Notes on redesigning a nanobody against an NTF2 family protein

The target is a nuclear transport factor 2 (NTF2) family protein from Pseudomonadota, and the binder is a nanobody. Numbering simply runs along each chain, with no antibody scheme.

Target sequence: MILEEERNLTVSRLYEELYNSDIERFVAECYTTGCVVNGGFIRGHEQFIQVERDVLAAAPKRKMRVDRRHVTGKVVVVEAVLLDPEQGDDWNLPFCAVLTCRDGKIAADWTYADFSKWPGLTGL
Starting nanobody: DVQLQASGGGSVQAGGSLRLSCVASQNISSFYAVGWYRQVPGSQRERVALIIFDNTEYAGSVEGRFTISRDNAKNSIYLQMNNLKPEDSAVYYCRARRAGGYWGQGTQVTVSS

The two are predicted to dock like this:
Amino acid sequence: MILEEERNLTVSRLYEELYNSDIERFVAECYTTGCVVNGGFIRGHEQFIQVERDVLAAAPKRKMRVDRRHVTGKVVVVEAVLLDPEQGDDWNLPFCAVLTCRDGKIAADWTYADFSKWPGLTGL
Amino acid sequence: DVQLQASGGGSVQAGGSLRLSCVASQNISSFYAVGWYRQVPGSQRERVALIIFDNTEYAGSVEGRFTISRDNAKNSIYLQMNNLKPEDSAVYYCRARRAGGYWGQGTQVTVSS
């Protein structure tokens, strides 16, 4: 494994850890200041943090579990599940995120999921 | 902050068509989700159609008959409603989201048998 790939795997582990503990640190420490999420619908730290606050408000106990990581150069693909320990396994929402890294941080995040079921993004 | 103005409602015979429009007071290209909801008296507002990121979803009762679209250049969201049924009668609301959400004022759709 080359040094770049090892660094990118490291941020992908911090990604899971911080998503589950501190969403402000998740964005600030894992993502570049000019990060682009899903093609630019979400840009930069301020927008991204606010979107994740909306998710957390709708599902305060949600956690991410990363099941598999695939690294090639600057790209890490994570196969993961959003879960809520209080809701049981039927609530689980699988997703796949393609994380393009630069200098040990995520510069672009393209996440594939059934967003119609995602907490906080589609509610009244 | 952002105002949404819905229009295009009215009365139509069953089997007819209507097109709803929703014009935003600001640029909507940054809105990751836009949708149409409807409410009949005494019921909760229900989601009818949604565009979220690049995905489109419909309530099962309208799938195949309704089409949501957005035109970012015109700051507009549309709902094309075909083959209308009396049970589609409701007040229809548009919604747009980025950080937080915005609702339009309702537009009444009445479908007579």

All structures and binding effects here are computed estimates, not measurements, and only experiments could confirm them.

Step 1 takes the starting nanobody as the current lead and brings in F31M, E57D and R95E. With these swaps introduced, the affinity of the binder for the target is predicted to hold about steady, so the lead stays as it is. In CDR3, R95 gives up an H-bond to the backbone of the target's G123 and its contact with L124, and E95 finds no steady partner. In CDR2, E57 sits against S116, uncomfortably near the like-charged D114, while D57 rests on F41. The whole binder shifts, and Y32 trades F41 and L121 for D54. Gains and losses may roughly cancel.

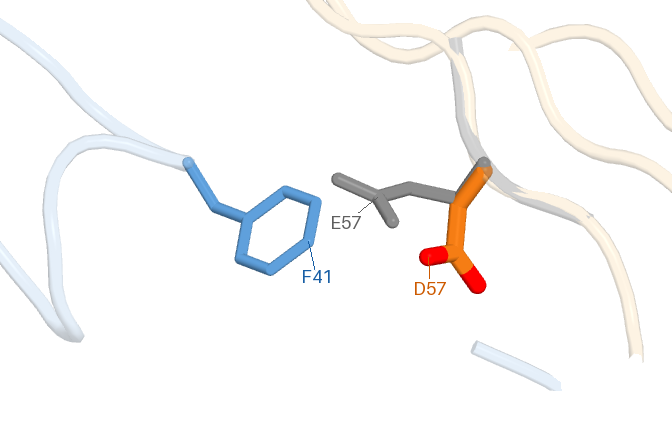
Close-up of E57D near the target's F41, with the old binder laid onto the new pose: old side chain gray, new one orange, target residue blue. Each close-up shows one of several predicted models, with close polar atoms joined by dashes; some don't hold up in repeat predictions, and the text doesn't count them.

Step 2 tries Y32Q and F53S. With this pair, binding is predicted to weaken a great deal, and the lead stays. In the lead, Y32 (CDR1) nestles against F41, V51 and L121 of the target, and F53 (CDR2) fills a greasy patch made by N38, F41, I42 and F115. The variant has no reliable modelled placement, so there are no new contacts to read. A likely reason is that two aromatic rings give way to polar side chains on a largely hydrophobic surface.

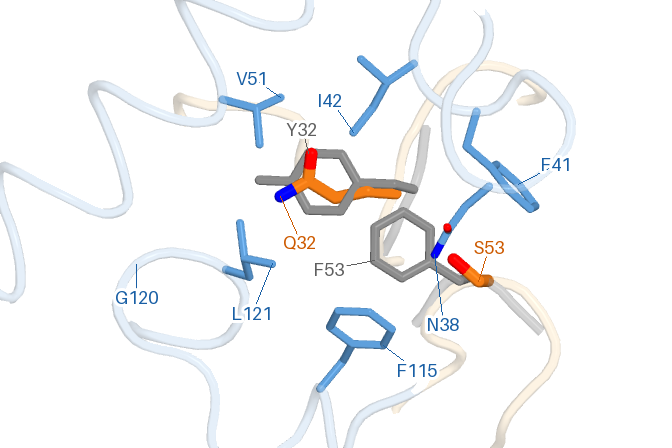
Close-up of Y32Q and F53S, with the variant laid onto the earlier pose, near the target's F41, I42, V51, F115 and L121.

Step 3 combines I52V, R97K and A99L. Together they likely make the binder, relative to the current lead, neither clearly tighter nor looser, and none is kept. V52 (CDR2) holds the same two target residues as I52, F115 and L121. In CDR3, R97 has side-chain H-bonds to the backbones of G120, L121 and G123, of which K97 keeps only the one to G120. L99 reaches E46 and Q47 where A99 touches Q50. The small change at 52 probably costs little, since both side chains are greasy and branched.

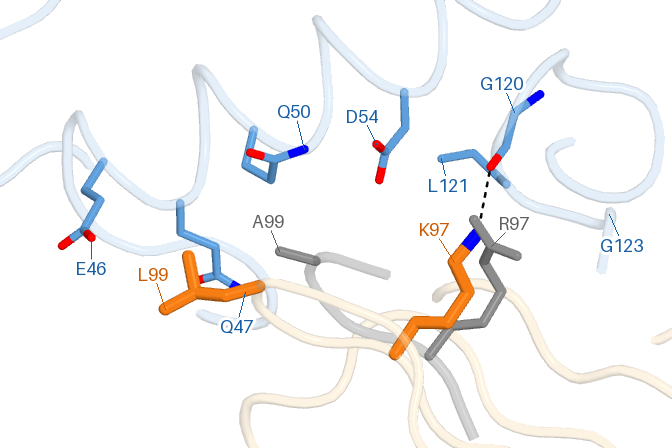
Close-up of R97K and A99L near the target's E46, Q47, Q50, D54 and G120.

Step 4 pairs I52N with R95S. With both introduced, the affinity of the binder for the target is predicted to fall sharply, so the lead stands. I52 lies against F115 and L121; R95 holds the backbone of G123 and touches L124. The variant's pose can't be trusted, which leaves the new contacts unknown. Step 1 got by without R95's contacts, so polar N52 facing greasy neighbors is the likelier problem, though the pair isn't separated.

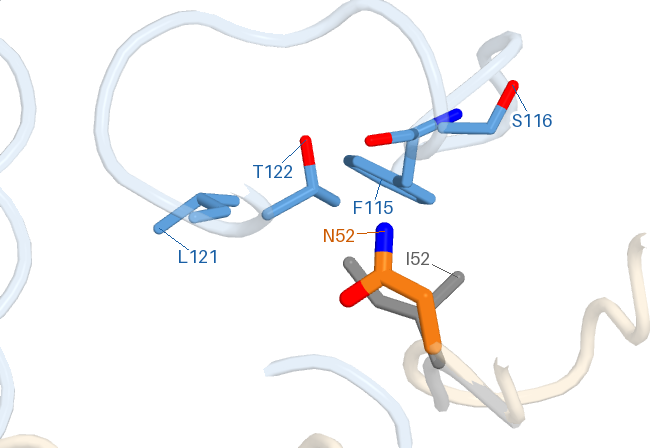
Close-up of I52N, with the variant laid onto the earlier pose, near the target's F115, S116, L121 and T122.

Step 5 returns to CDR1 and CDR2 with Y32I and F53S. With these swaps, binding is predicted to weaken greatly, and the lead is unchanged. I32 is still greasy, but it lacks the ring that Y32 lays against F41, V51 and L121, and S53 is again small and polar where F53 meets N38, F41, I42 and F115. The model offers no dependable pose. Lost aromatic surface probably matters here, but the result can't be split between the two positions.

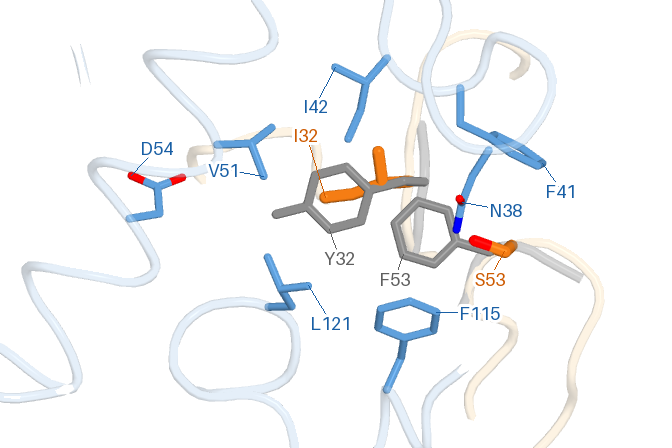
Close-up of Y32I and F53S, with the variant laid onto the earlier pose, near the target's F41, I42, V51, F115 and L121.

Step 6 introduces S30D, N55S and R97K. The trio likely makes the binder a tighter one than the current lead, so all three swaps carry forward. The clearest change is at 97: R97's backbone-directed H-bonds give way to a salt bridge between K97 and the target's D54, while contact with L121 remains. D30 only grazes F41 and Q47, and S55 has no steady contact. The new pairing of opposite charges may help, although step 3 shows that R97K doesn't always form it.

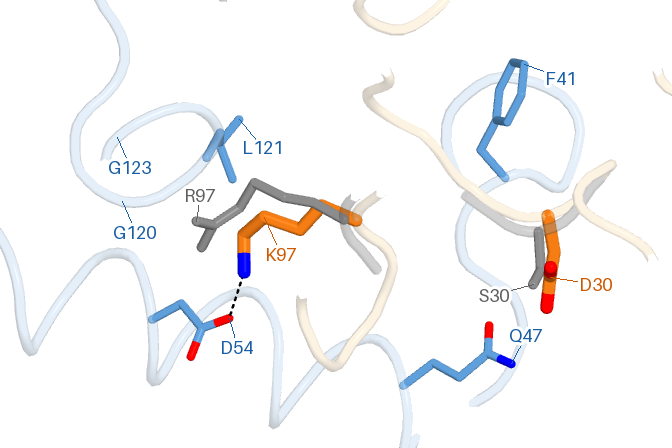
Close-up of S30D and R97K near the target's F41, Q47, D54, G120 and L121.

Step 7 swaps two CDR3 residues, K97Y and A99K. With them introduced, the affinity of the binder for the target is predicted to drop steeply, and the step 6 design remains the lead. K97 has its salt bridge to D54 and its contact with L121; A99 sits on Q50. No new contacts can be read from the uncertain pose. Y97 can't replace the positive charge facing D54, which is a plausible cause, but K99 may contribute too.

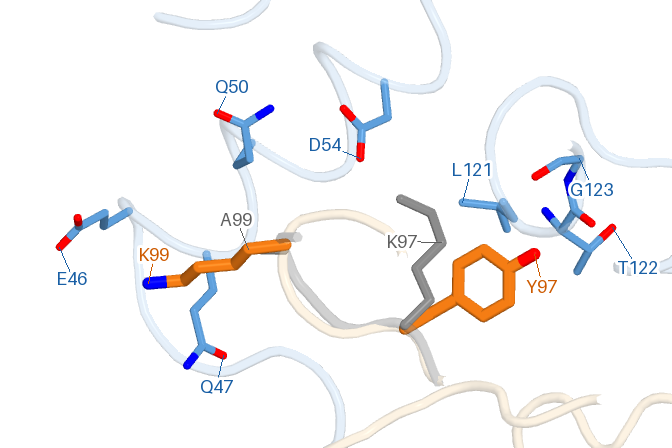
Close-up of K97Y and A99K, with the variant laid onto the earlier pose, near the target's E46, Q47, Q50, D54 and L121.

Step 8 changes three aromatic residues: F31A, Y32T and F53Y. With all three, binding is predicted to weaken by a wide margin, so the lead stays. F31 merely brushes F41, while Y32 now touches I42 as well as F41, V51 and L121, and F53 keeps its patch of N38, F41, I42 and F115. The variant isn't placed reliably. T32 is smaller and has no ring, which probably hurts; what F53Y does by itself remains open.

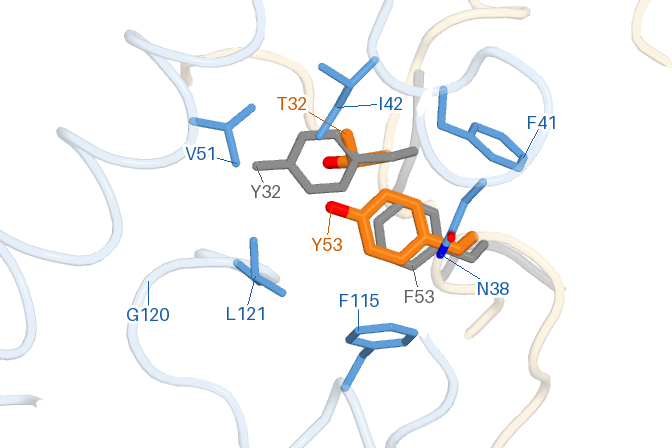
Close-up of Y32T and F53Y near the target's F41, I42, V51, F115 and L121.

Step 9 brings together E57N, R98S and A99L. They likely make the binder looser than the current lead, by a plain margin rather than a collapse, and they are dropped. N57 gains an H-bond to S116, S98 only skims Q47, and L99 spreads over E46, Q47 and Q50. Elsewhere, R47 loses its H-bonds to T122 and the backbone of S116, and L50 leaves S116. The contacts go both ways and don't clearly explain the result.

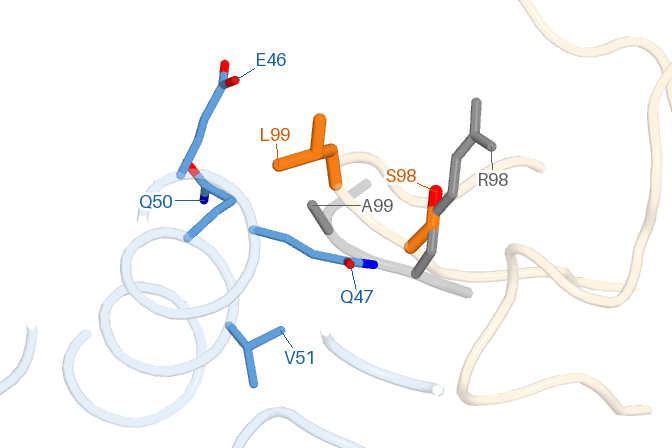
Close-up of R98S and A99L near the target's E46, Q47, Q50 and V51.

Step 10 places two positive charges, Y32K and I52R. With this pair introduced, the affinity of the binder for the target is predicted to fall heavily, and the lead holds. Y32 covers F41, I42, V51 and L121, and I52 meets F115, L121 and T122. The new pose is too uncertain to interpret. Charged side chains are a poor match for such greasy surroundings, which likely explains the loss.

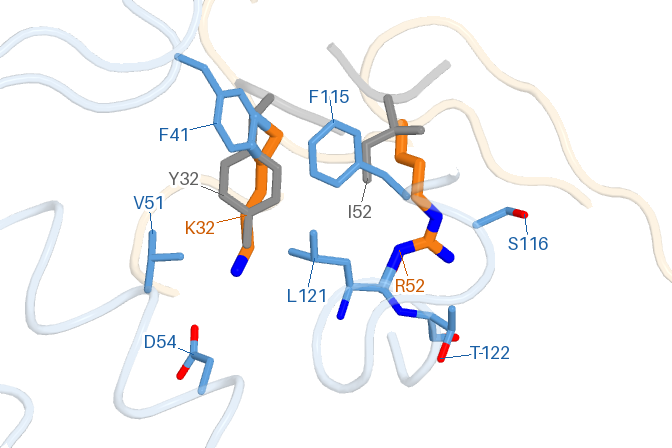
Close-up of Y32K and I52R near the target's F41, V51, F115, L121 and T122.

Step 11 tests D30E, Y32Q and K97Q. With these, binding is predicted to weaken severely, so nothing changes in the lead. D30 is at the edge, near F41 and Q47, and D30E keeps its charge. The other two swaps touch more: Q32 has no ring for F41, I42, V51 and L121, and Q97 has no charge for D54. Either loss could be responsible, and the unsettled pose can't say which.

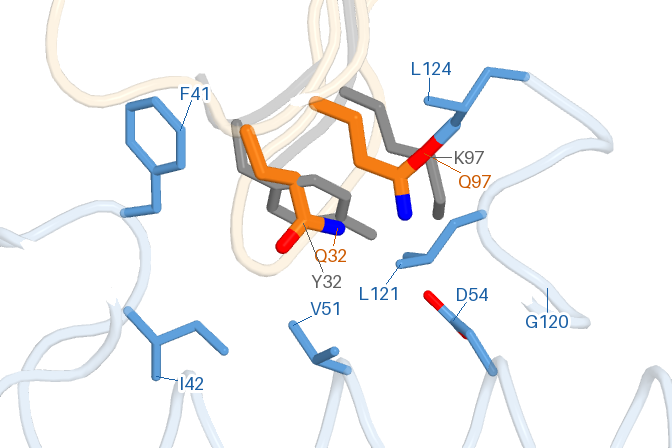
Close-up of Y32Q and K97Q near the target's F41, I42, V51, D54 and L121.

Step 12 is F31T, Y32N and F53S. The set likely makes the binder far looser than the current lead, which stays put. All three aromatic residues become small or polar: F31 has only a light touch on F41, but Y32 and F53 together cover F41, I42, V51, F115 and L121. No trustworthy pose emerges. Loss of greasy, aromatic surface is again the simplest inference.

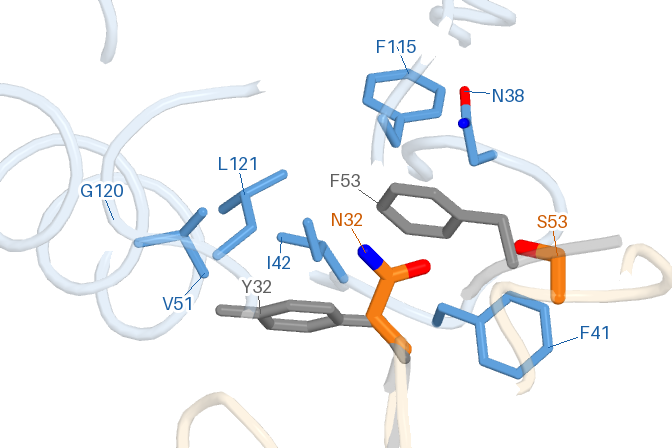
Close-up of Y32N and F53S, with the variant laid onto the earlier pose, near the target's F41, I42, V51, F115 and L121.

Step 13 makes A33P in CDR1 and I52L in CDR2. With both introduced, the affinity of the binder for the target is predicted to fall far, and the lead is kept. A33 lightly meets L121 and T122; I52 lies on F115, L121 and T122. L52 is just as greasy as I52, so polarity can't be the reason. Proline may disturb the loop by restricting its backbone, but the contacts don't settle it.

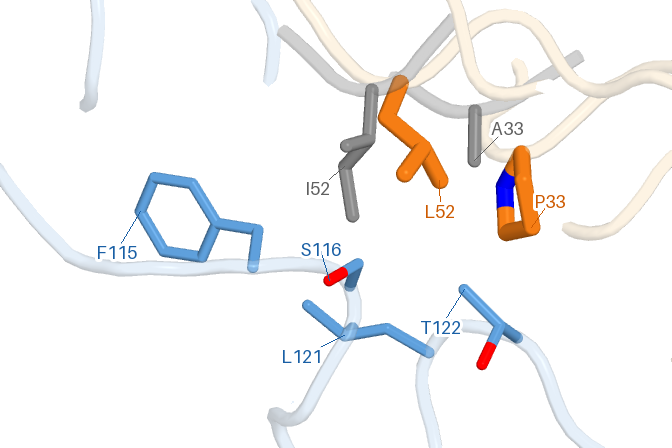
Close-up of A33P and I52L near the target's F115, S116, L121 and T122.

Step 14 combines D30V, L50D and I52W. With these swaps, binding is predicted to weaken drastically, and the lead survives. L50 touches S116 and T122 beside I52, which contacts F115, L121 and T122. D50 replaces a greasy side chain with a charged one, and W52 is much bulkier than I52. Either could be harmful, but the pose is unreliable and the swaps aren't separated.

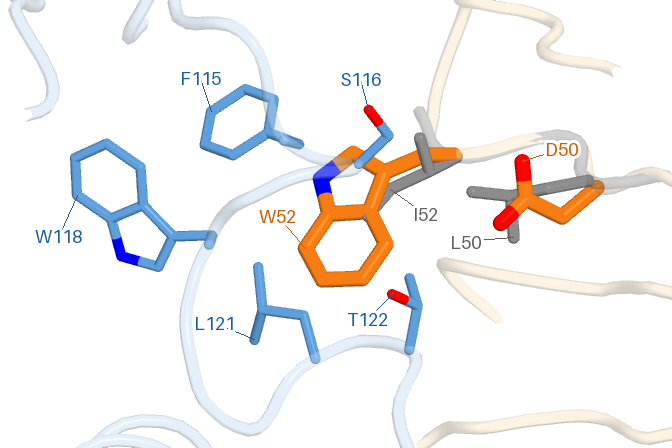
Close-up of L50D and I52W, with the variant laid onto the earlier pose, near the target's F115, S116, W118, L121 and T122.

Step 15 tries F31L, Y32G and E57S. Together they likely make the binder much looser than the current lead, so they are set aside. F31 has little contact to lose and E57 rests on S116, whereas Y32 touches F41, I42, V51 and L121. G32 has no side chain to cover those four, which is the likeliest reason, though the model gives no firm pose to check it against.

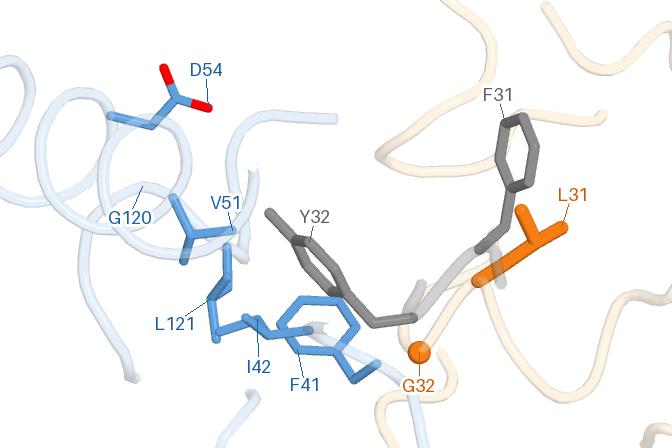
Close-up of F31L and Y32G near the target's F41, I42, V51, D54 and L121.

Step 16 makes two CDR2 swaps, D54N and E57D. With them introduced, the affinity of the binder for the target is predicted to rise, and both carry forward. The contacts hardly move: the binder's N54, like its D54, just grazes F41 and W110, and D57 stays against S116 as E57 does. The listed contacts therefore don't explain the gain, and it can't be assigned to either swap.

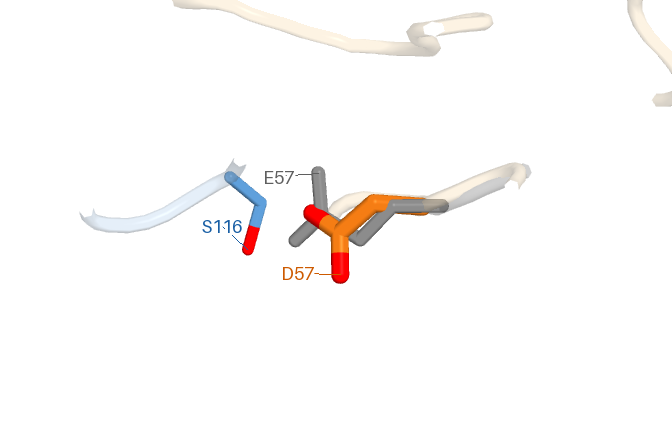
Close-up of E57D near the target's S116.

Step 17 uses Y32M, L50S and F53Q. With this trio, binding is predicted to weaken very strongly, and the step 16 design stays in the lead. M32 is greasy but not aromatic, S50 is small and polar beside S116 and T122, and Q53 brings polarity to the patch of N38, F41, I42 and F115. The pose is undetermined. Loss of greasy surface fits, without showing which position matters most.

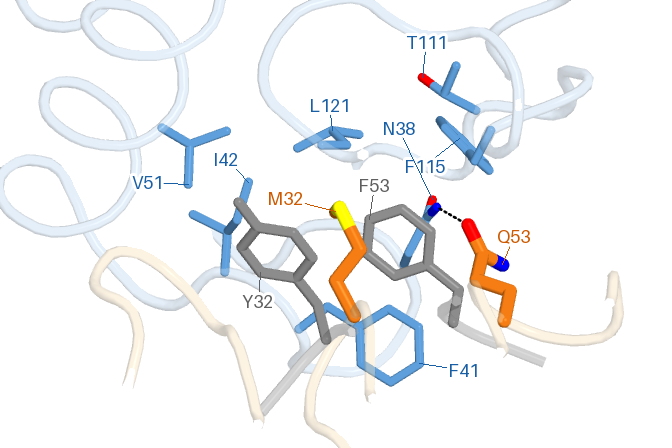
Close-up of Y32M and F53Q near the target's F41, I42, V51, F115 and L121.

Step 18 introduces I52V, R95Y and A99L. They likely make the binder tighter than the current lead, and all three are carried forward. V52 keeps F115 and L121 but releases T122, and L99 stays on Q50. R95 had only a faint touch on G123; Y95 lies against T122 and L124 and H-bonds to the backbone of T122. S55 also gains H-bonds to the backbones of A113 and F115, while Y37 and R47 lose theirs. Y95's added contact may outweigh those losses, but the swaps arrive together.

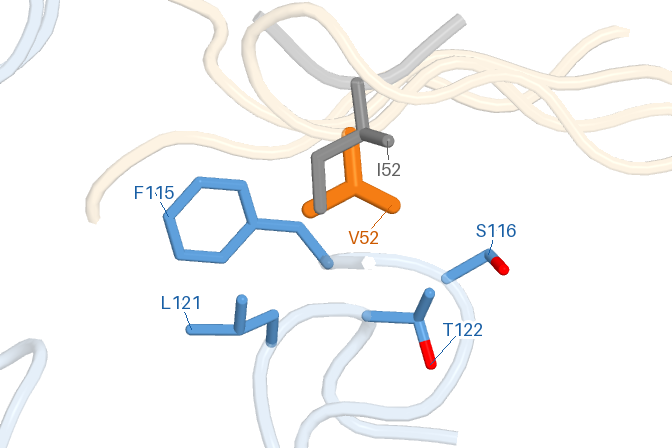
Close-up of I52V near the target's F115, S116, L121 and T122.

Step 19 is A33W, R98N and G101S. With these introduced, the affinity of the binder for the target is predicted to plummet, so the lead stays. A33 lies close to L121 and T122, while R98 and G101 have no steady contact. W33 is far larger than A33 and may not fit there, but the pose is too uncertain to confirm that.

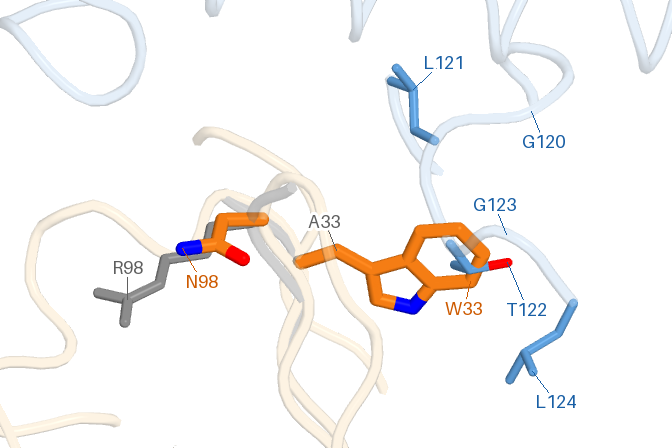
Close-up of A33W and R98N, with the variant laid onto the earlier pose, near the target's L121, T122, G123 and L124.

The best design overall is the one from step 18, predicted to bind far more tightly than the starting nanobody. It carries S30D, I52V, D54N, N55S, E57D, R95Y, R97K and A99L.

Final nanobody: DVQLQASGGGSVQAGGSLRLSCVASQNISDFYAVGWYRQVPGSQRERVALIVFNSTDYAGSVEGRFTISRDNAKNSIYLQMNNLKPEDSAVYYCYAKRLGGYWGQGTQVTVSS

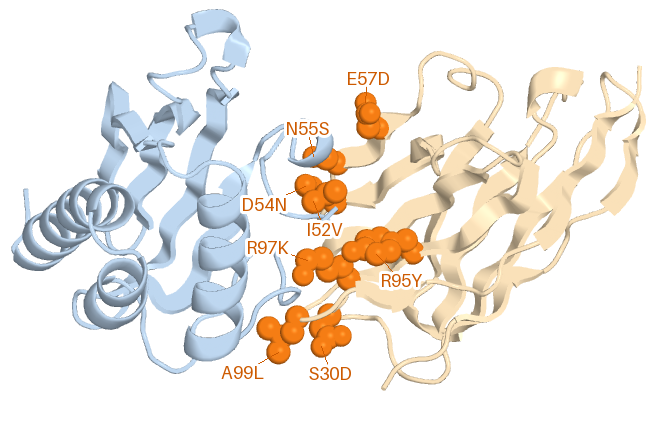
The whole final complex, with the target pale blue, the binder pale orange and the side chains that differ from the start shown as orange spheres.

So what does this target want? The predictions favor keeping Y32 and F53 as aromatic anchors over F41, I42, V51, F115 and L121. Every set that alters Y32 fares far worse, and so does every set that alters F53, but neither is ever changed alone, and F53 never without Y32. At 52, a compact greasy residue looks best: I or V sits well on F115 and L121, while N, R, W and L appear only in failing sets. L50 is best left greasy, as D and S also show up only in such sets.

In CDR3, K97 can pair with the target's D54, and its replacement by Y or Q coincides with large losses. Y95 suits T122 and L124; E is tolerated there in one set. L99 is acceptable but no guarantee, since it appears in steady, weaker and tighter designs. D57 occurs in a steady set and a tighter one, whereas N and S occur only in weaker ones. Above all, avoid putting polar or charged side chains on the greasy patch, and be wary of proline or tryptophan at 33, keeping in mind that each was tried only once and in company.